Student: The target is the gammaproteobacterial UPF0250 protein SAMN02745752_02316. Its site mixes greasy side chains with charged ones, across helix and loop. How does a nanobody cover the first kind while satisfying the second?

The target sequence is MQKPEANKQADQQNQSAATATSCAAENPPRIEFPCEYPIKVMGAAAPDFKACILDVLVQAETEYLHETVTVVDSKNGRFQSVRITIQAQSADHLSQLHEALRATGRVQMVL

The starting nanobody is DVQLQASGGGSVQAGGSLRLSCVASQNILSGALLGWYRQVPGSQRERVALIHDDSIIYAGSVEGRFTISRDNAKNSIYLQMNNLKPEDSAVYYCRAAIGKSYWGQGTQVTVSS

In silico complex, binder last:
């Protein structure tokens, strides 16, 4: 019961509880906010893709750890993944950021 | 605390050119998202051009006419504006985002027909 704890906290007090393995918890724990939250944003490779993703973060007032920004190309060069650690303020913040990223029309997946 | 000082605005006739400059008070441009935005009274500030390392994006309305660049040794960001149109008239603001955002004070660009 270690740890962290990816356990969901419900109104029911008898359920809580995760982190060598996520399979140990039936309900993932609540994420404590604010937290450093790594994201991976994938889309079609383009010279402006990284700038586009960073612009979304900045417009959404999402602070990020600038030294964590990396870009990884797919083997055939058709896609890029932008990896960034952000300061996530709440679940709503993450949900709104995901919506903003998808609204660009350039994002295939956000992990 | 980081200060950005924007300059280079002015009045010009349509078809003309201007070059905007923005100087940071500290060496913080490496790794930052750098950009120029513009605003007319009563409207939201809109993105004009952004650069991060070698990744650049332009607003569609300025693509092919404006060029963003930077000189890290001079702590400076530039916007070369060619073939200016009356609809480019606005206050232009530079921005550097690294952890938090820093904004210049703005420089007015006025393009007359």
């Amino acid at each position: 019961m270690q740890k962290p704890e990816a356990n969901k906290q419900a109104d029911q007090q008898n359920q809580s509880a995760a982190t060598a393995t996520s399979c140990a918890a039936e309900n993932p724990p609540r994420i404590e906010f604010p937290c450093e939250y790594p994201i991976k944003v994938m889309g079609a490779a383009a010279p402006d893709f990284k700038a586009c993703i960073l612009d979304v973060l900045v417009q959404a007032e999402t602070e990020y750890l600038h030294e964590t920004v990396t870009v990884v190309d797919s083997k055939n060069g058709r896609f890029q993944s932008v990896r960034i650690t952000i300061q996530a303020q709440s679940a709503d913040h993450l949900s709104q950021l995901h919506e903003a990223l998808r609204a660009t029309g350039r994002v295939q997946m956000v992990l | 605390d980081v200060q950005l000082q924007a300059s280079g605005g002015g009045s010009v006739q349509a078809g003309g050119s201007l070059r905007l400059s923005c100087v940071a008070s500290q060496n913080i441009l490496s790794g930052a998202l750098l950009g120029w935005y513009r605003q007319v009274p009563g409207s939201q500030r809109e993105r004009v051009a952004l650069i991060h390392d070698d990744s650049i994006i332009y607003a569609g309305s300025v693509e092919g006419r404006f060029t963003i660049s930077r000189d890290n040794a001079k702590n400076s960001i530039y916007l070369q504006m060619n073939n200016l149109k009356p609809e480019d008239s606005a206050v232009y603001y530079c921005r550097a985002a690294i952890g938090k955002s820093y904004w210049g004070q703005g420089t007015q660009v006025t393009v007359s027909s």

Tutor: We can compare mutations, though all structures and binding changes here are computed, not measured in the lab. Each round starts from the best design so far, the template. Numbering is sequential along each chain, not by an antibody scheme.

Student: How does G99Y, in CDR3, affect the bound state?

Tutor: It is predicted to destabilise it greatly. The glycine only grazes target E63 and Y64, and with tyrosine no reliable complex emerges. The ring may lack room.

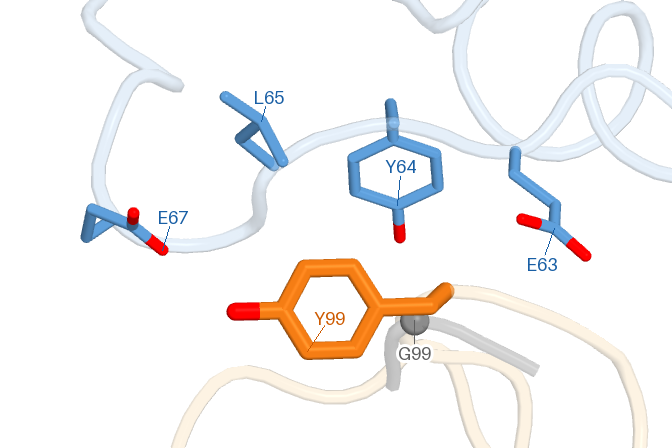
G99Y, with the old residue gray, the new orange, and target E63, Y64, L65 and E67 blue. Here and below, any dashes link polar atoms that lie close in one sampled model; the text goes by what most predictions agree on, which may be fewer bonds.

Student: Do L50N and I57H in CDR2, with R95K and I98R in CDR3, impair binding?

Tutor: Yes, predicted binding is impaired. Binder H57 and R98 add hydrogen bonds to target D48 and H66 respectively, and N50 still meets target D55, but K95 largely loses arginine's packing on target V58. Extra hydrogen bonds may not repay lost nonpolar contact, though no single mutation can be blamed.

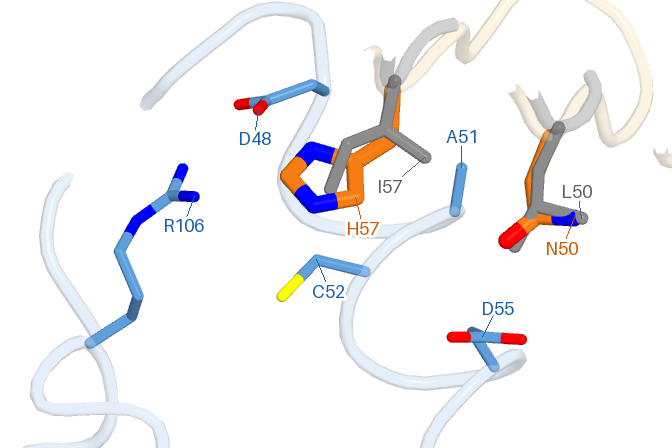
I57H and L50N with target D48, A51, C52 and D55.

Student: What does S55D, in CDR2, do to affinity?

Tutor: It lowers the expected affinity. Serine hydrogen-bonds to the target backbone at P47 and A51. The variant's placement is uncertain, but aspartate cannot donate such bonds, and target D48 may repel it.

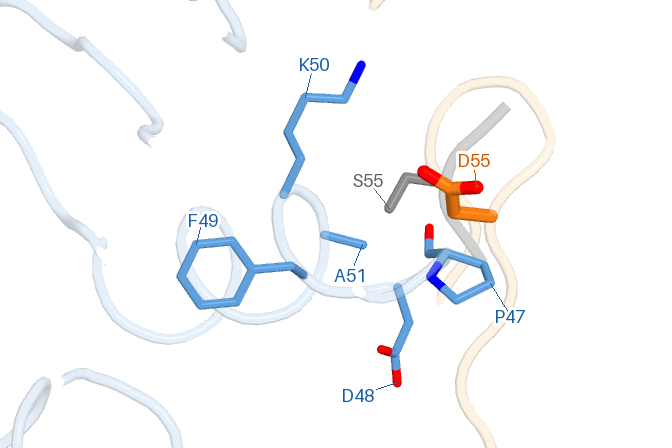
S55D with target P47, D48, K50 and A51.

Student: What verdict would you give G99S?

Tutor: Very unfavourable; computed binding falls sharply. Glycine's light touch on target E63 and Y64 gives way to no dependable arrangement. Since serine is small, glycine's backbone freedom may matter as well as space.

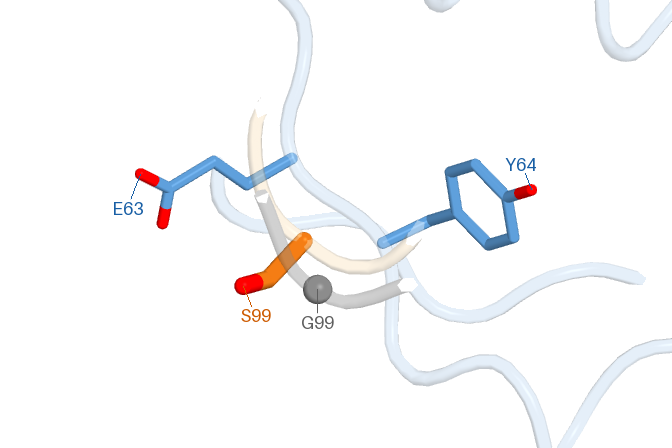
G99S with target E63 and Y64.

Student: How would you characterise H52F, in CDR2?

Tutor: The modelled bound state is strongly destabilised. Histidine lies against target K50 and L54 and hydrogen-bonds to the lysine. Phenylalanine, larger and nonpolar, yields no trustworthy structure to show which difference matters.

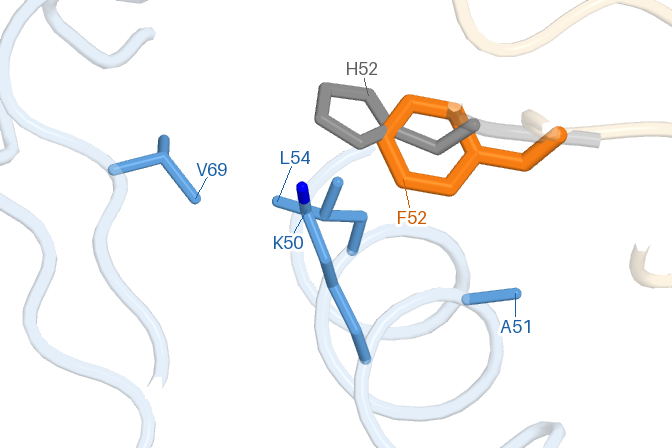
H52F with target K50, A51, L54 and V69.

Student: Does L33Q, in CDR1, impair binding?

Tutor: Yes, severely, in the prediction. Leucine rests on L54 and V58 of the target helix, whereas the glutamine variant cannot be placed reliably. An amide probably suits that greasy patch poorly.

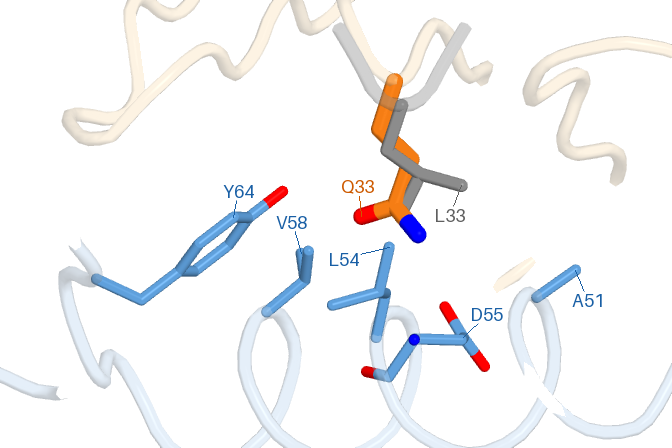
L33Q with target L54, D55 and V58.

Student: What does H52W do to affinity?

Tutor: It lowers predicted affinity greatly. Histidine's fit against target K50 and L54 has no convincing replacement. As with phenylalanine, the larger, less polar ring may fit badly. The template is still the starting design.

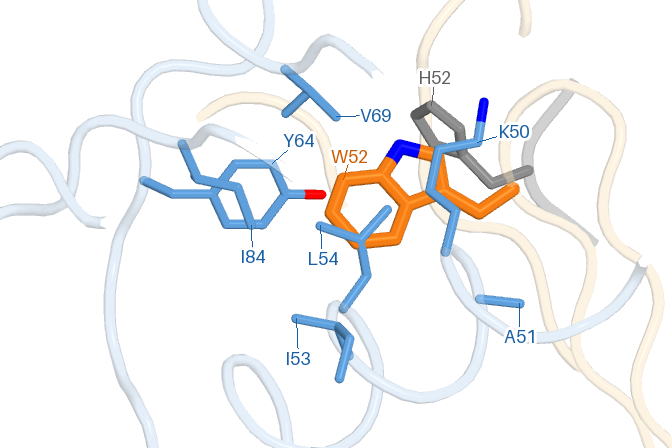
H52W laid onto the template's pose, with target K50, A51, L54 and Y64.

Student: Your verdict on I98L?

Tutor: Favourable; computed binding goes up, and this becomes the template. Both isomers lean on target H66, so moving the branch may improve the fit. Elsewhere, binder S55 gains contact with target D48, and binder H52 meets target A51 but loses its hydrogen bond to K50, suggesting that bond is dispensable.

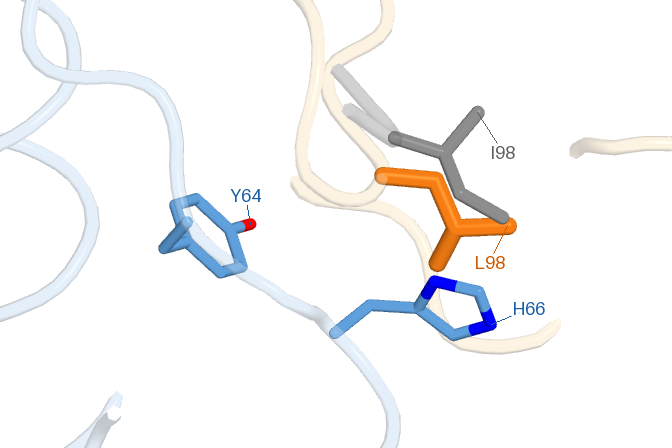
I98L with target Y64 and H66.

Student: How do S30P and L34V in CDR1, with D53E and S55V in CDR2, affect the bound state?

Tutor: It is predicted to be stabilised, and all four join the template. Binder D53 by now only brushes target K50, while the longer glutamate forms a salt bridge. V55 gives up serine's hydrogen bond to target P47 and sits against D48 and A51. Binder positions 30 and 34 make no lasting contact before or after, and framework Y37 now meets target Q59. The credit belongs to the set.

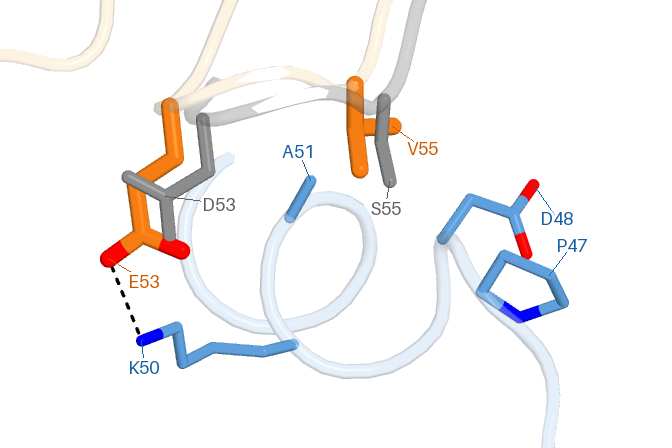
S55V and D53E with target P47, D48, K50 and A51.

Student: Does V55D impair binding?

Tutor: Yes, modelled binding is heavily impaired. Valine touches target D48 and A51, while aspartate keeps only D48. Neighbouring negative charges plausibly explain both this and S55D.

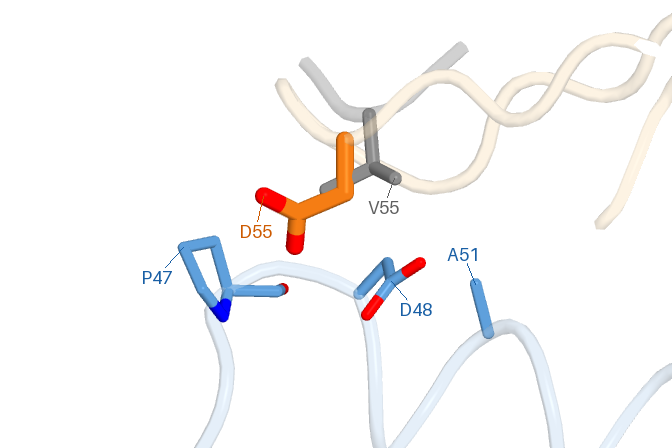
V55D with target P47, D48 and A51.

Student: What do L33D, L50Q, G99F and S101R together do to affinity?

Tutor: They lower expected affinity steeply. In the template, L33 contacts target L54 and D55, L50 contacts that same aspartate, S101 skims target V58, and G99 shares a backbone hydrogen bond with target Y64. The variant has no credible docking. Earlier rounds make positions 33 and 99 suspects, but neither is isolated here.

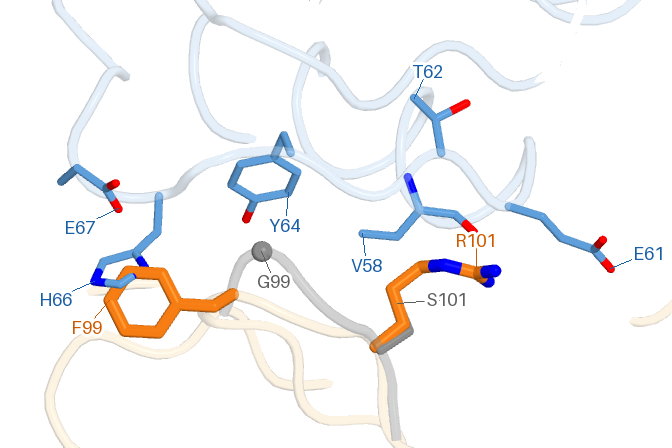
G99F and S101R laid onto the template's pose, with target V58, E61, Y64 and H66.

Student: What is the verdict on G99D?

Tutor: Unfavourable; predicted binding goes down. Aspartate hydrogen-bonds to target H66, and binder R95 gains a salt bridge to target E61. However, the backbone bond to target Y64 disappears, binder H52 leaves target A51, and the new charge sits near target E67. Those costs seem to outweigh the gains.

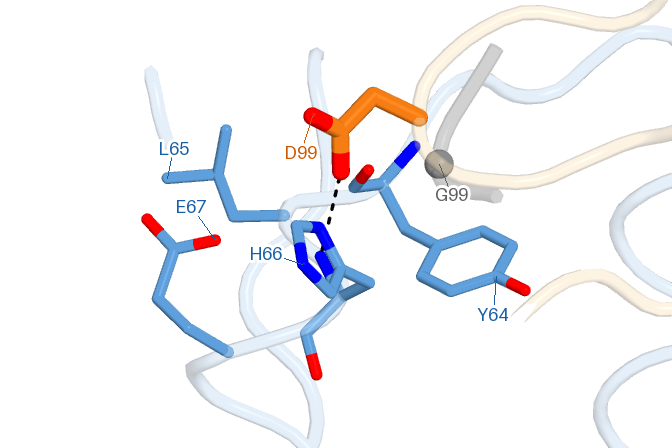
G99D with target Y64, H66 and E67.

Student: What impact does R95L have on the bound state?

Tutor: The computed bound state is stabilised, and L95 enters the template. Arginine both touches target V58 and hydrogen-bonds to its backbone. Leucine keeps just the packing, and framework W103 joins it there. A more hydrophobic cover for the valine probably helps, even though binder L33 loses target D55, and binder H52 and V55 lose target A51.

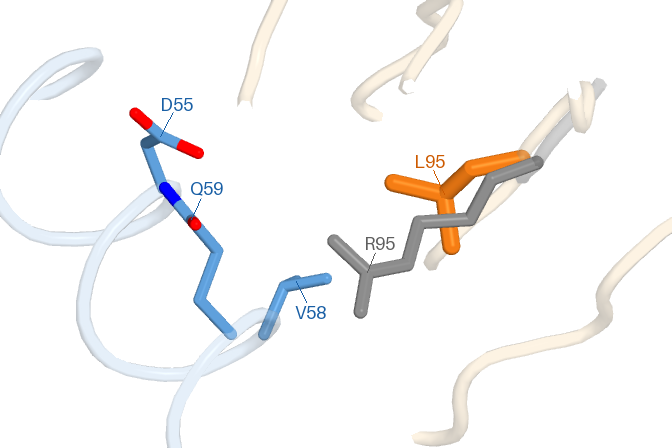
R95L with target D55, V58 and Q59.

Student: Does G99L impair binding?

Tutor: Yes, the predicted loss is large. The backbone bond to target Y64 goes again, and leucine scarcely reaches target H66 and E67. It offers none of aspartate's hydrogen bonds in compensation.

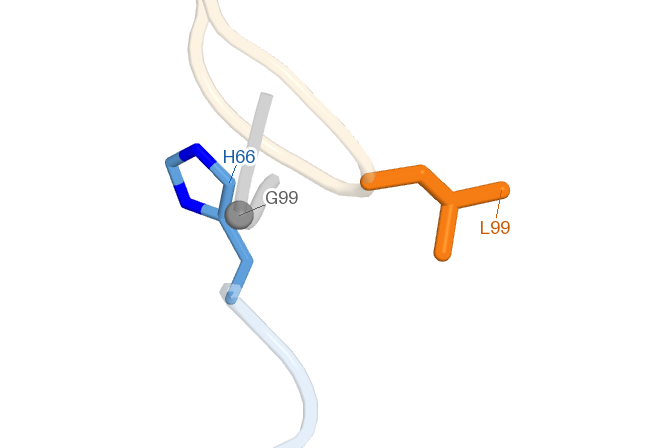
G99L with target H66, the old binder laid onto the new pose.

Student: What does E53D do to affinity?

Tutor: Nothing meaningful; modelled affinity holds steady, and the template keeps E53. Either acid forms the salt bridge with target K50, so length seems unimportant here. That cautions against crediting D53E alone for the earlier gain.

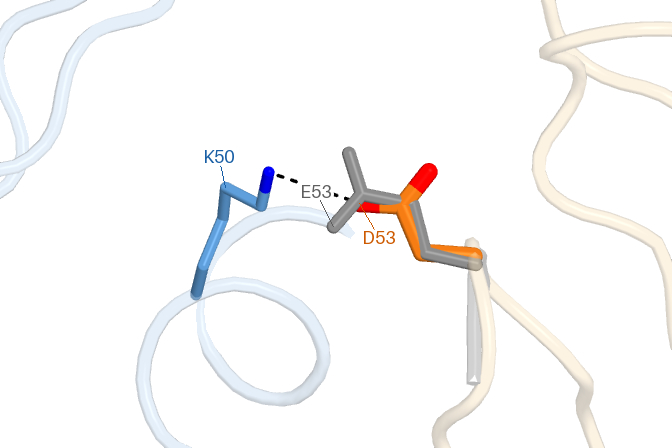
E53D with target K50.

Student: How would you judge L50F, E53V, L95I and S101T?

Tutor: Very unfavourable; computed binding drops far. Binder V53 loses the salt bridge to target K50. At target V58, I95 makes only glancing contact, binder W103 lets go, and T101 stays as marginal as serine. Binder F50 keeps target D55 and adds A51, which binder I57 loses. Despite some gains elsewhere, the lost bridge and looser packing are plausible causes, but they cannot be separated.

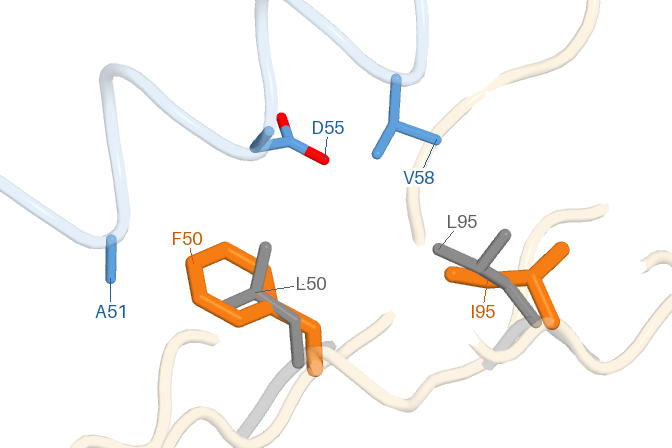
L50F and L95I with target A51, D55 and V58.

Student: Which design comes out best overall?

Tutor: The template carrying S30P, L34V, D53E, S55V, R95L and I98L. It is predicted to bind far better than the start, with a confidently modelled interface.

Its sequence is DVQLQASGGGSVQAGGSLRLSCVASQNILPGALVGWYRQVPGSQRERVALIHEDVIIYAGSVEGRFTISRDNAKNSIYLQMNNLKPEDSAVYYCLAALGKSYWGQGTQVTVSS

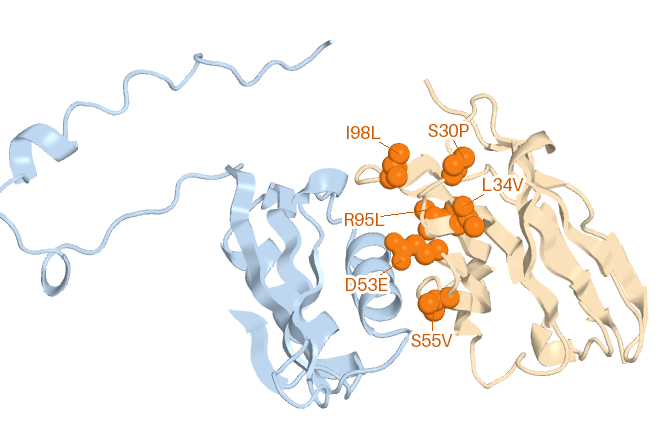
The final complex, target pale blue and binder pale orange, with side chains that differ from the start as orange spheres.

Student: So what does this target want from a binder?

Tutor: The predictions favour nonpolar cover for its helix, with binder L33 on target L54, and binder L95 and W103 on target V58. Charged partners sit alongside: either acid at binder 53 for target K50, and framework R47 for target D55, which binder Y37 and L50 also contact. Binder V55 and I57 lie against target D48, and histidine suits binder 52, beside target K50 and L54. In CDR3, they favour leucine at 98 against target H66, and glycine at 99, bonded backbone to backbone with target Y64.

They disfavour a polar residue at binder 33, larger rings at 52, aspartate at 55, and every replacement tried for G99.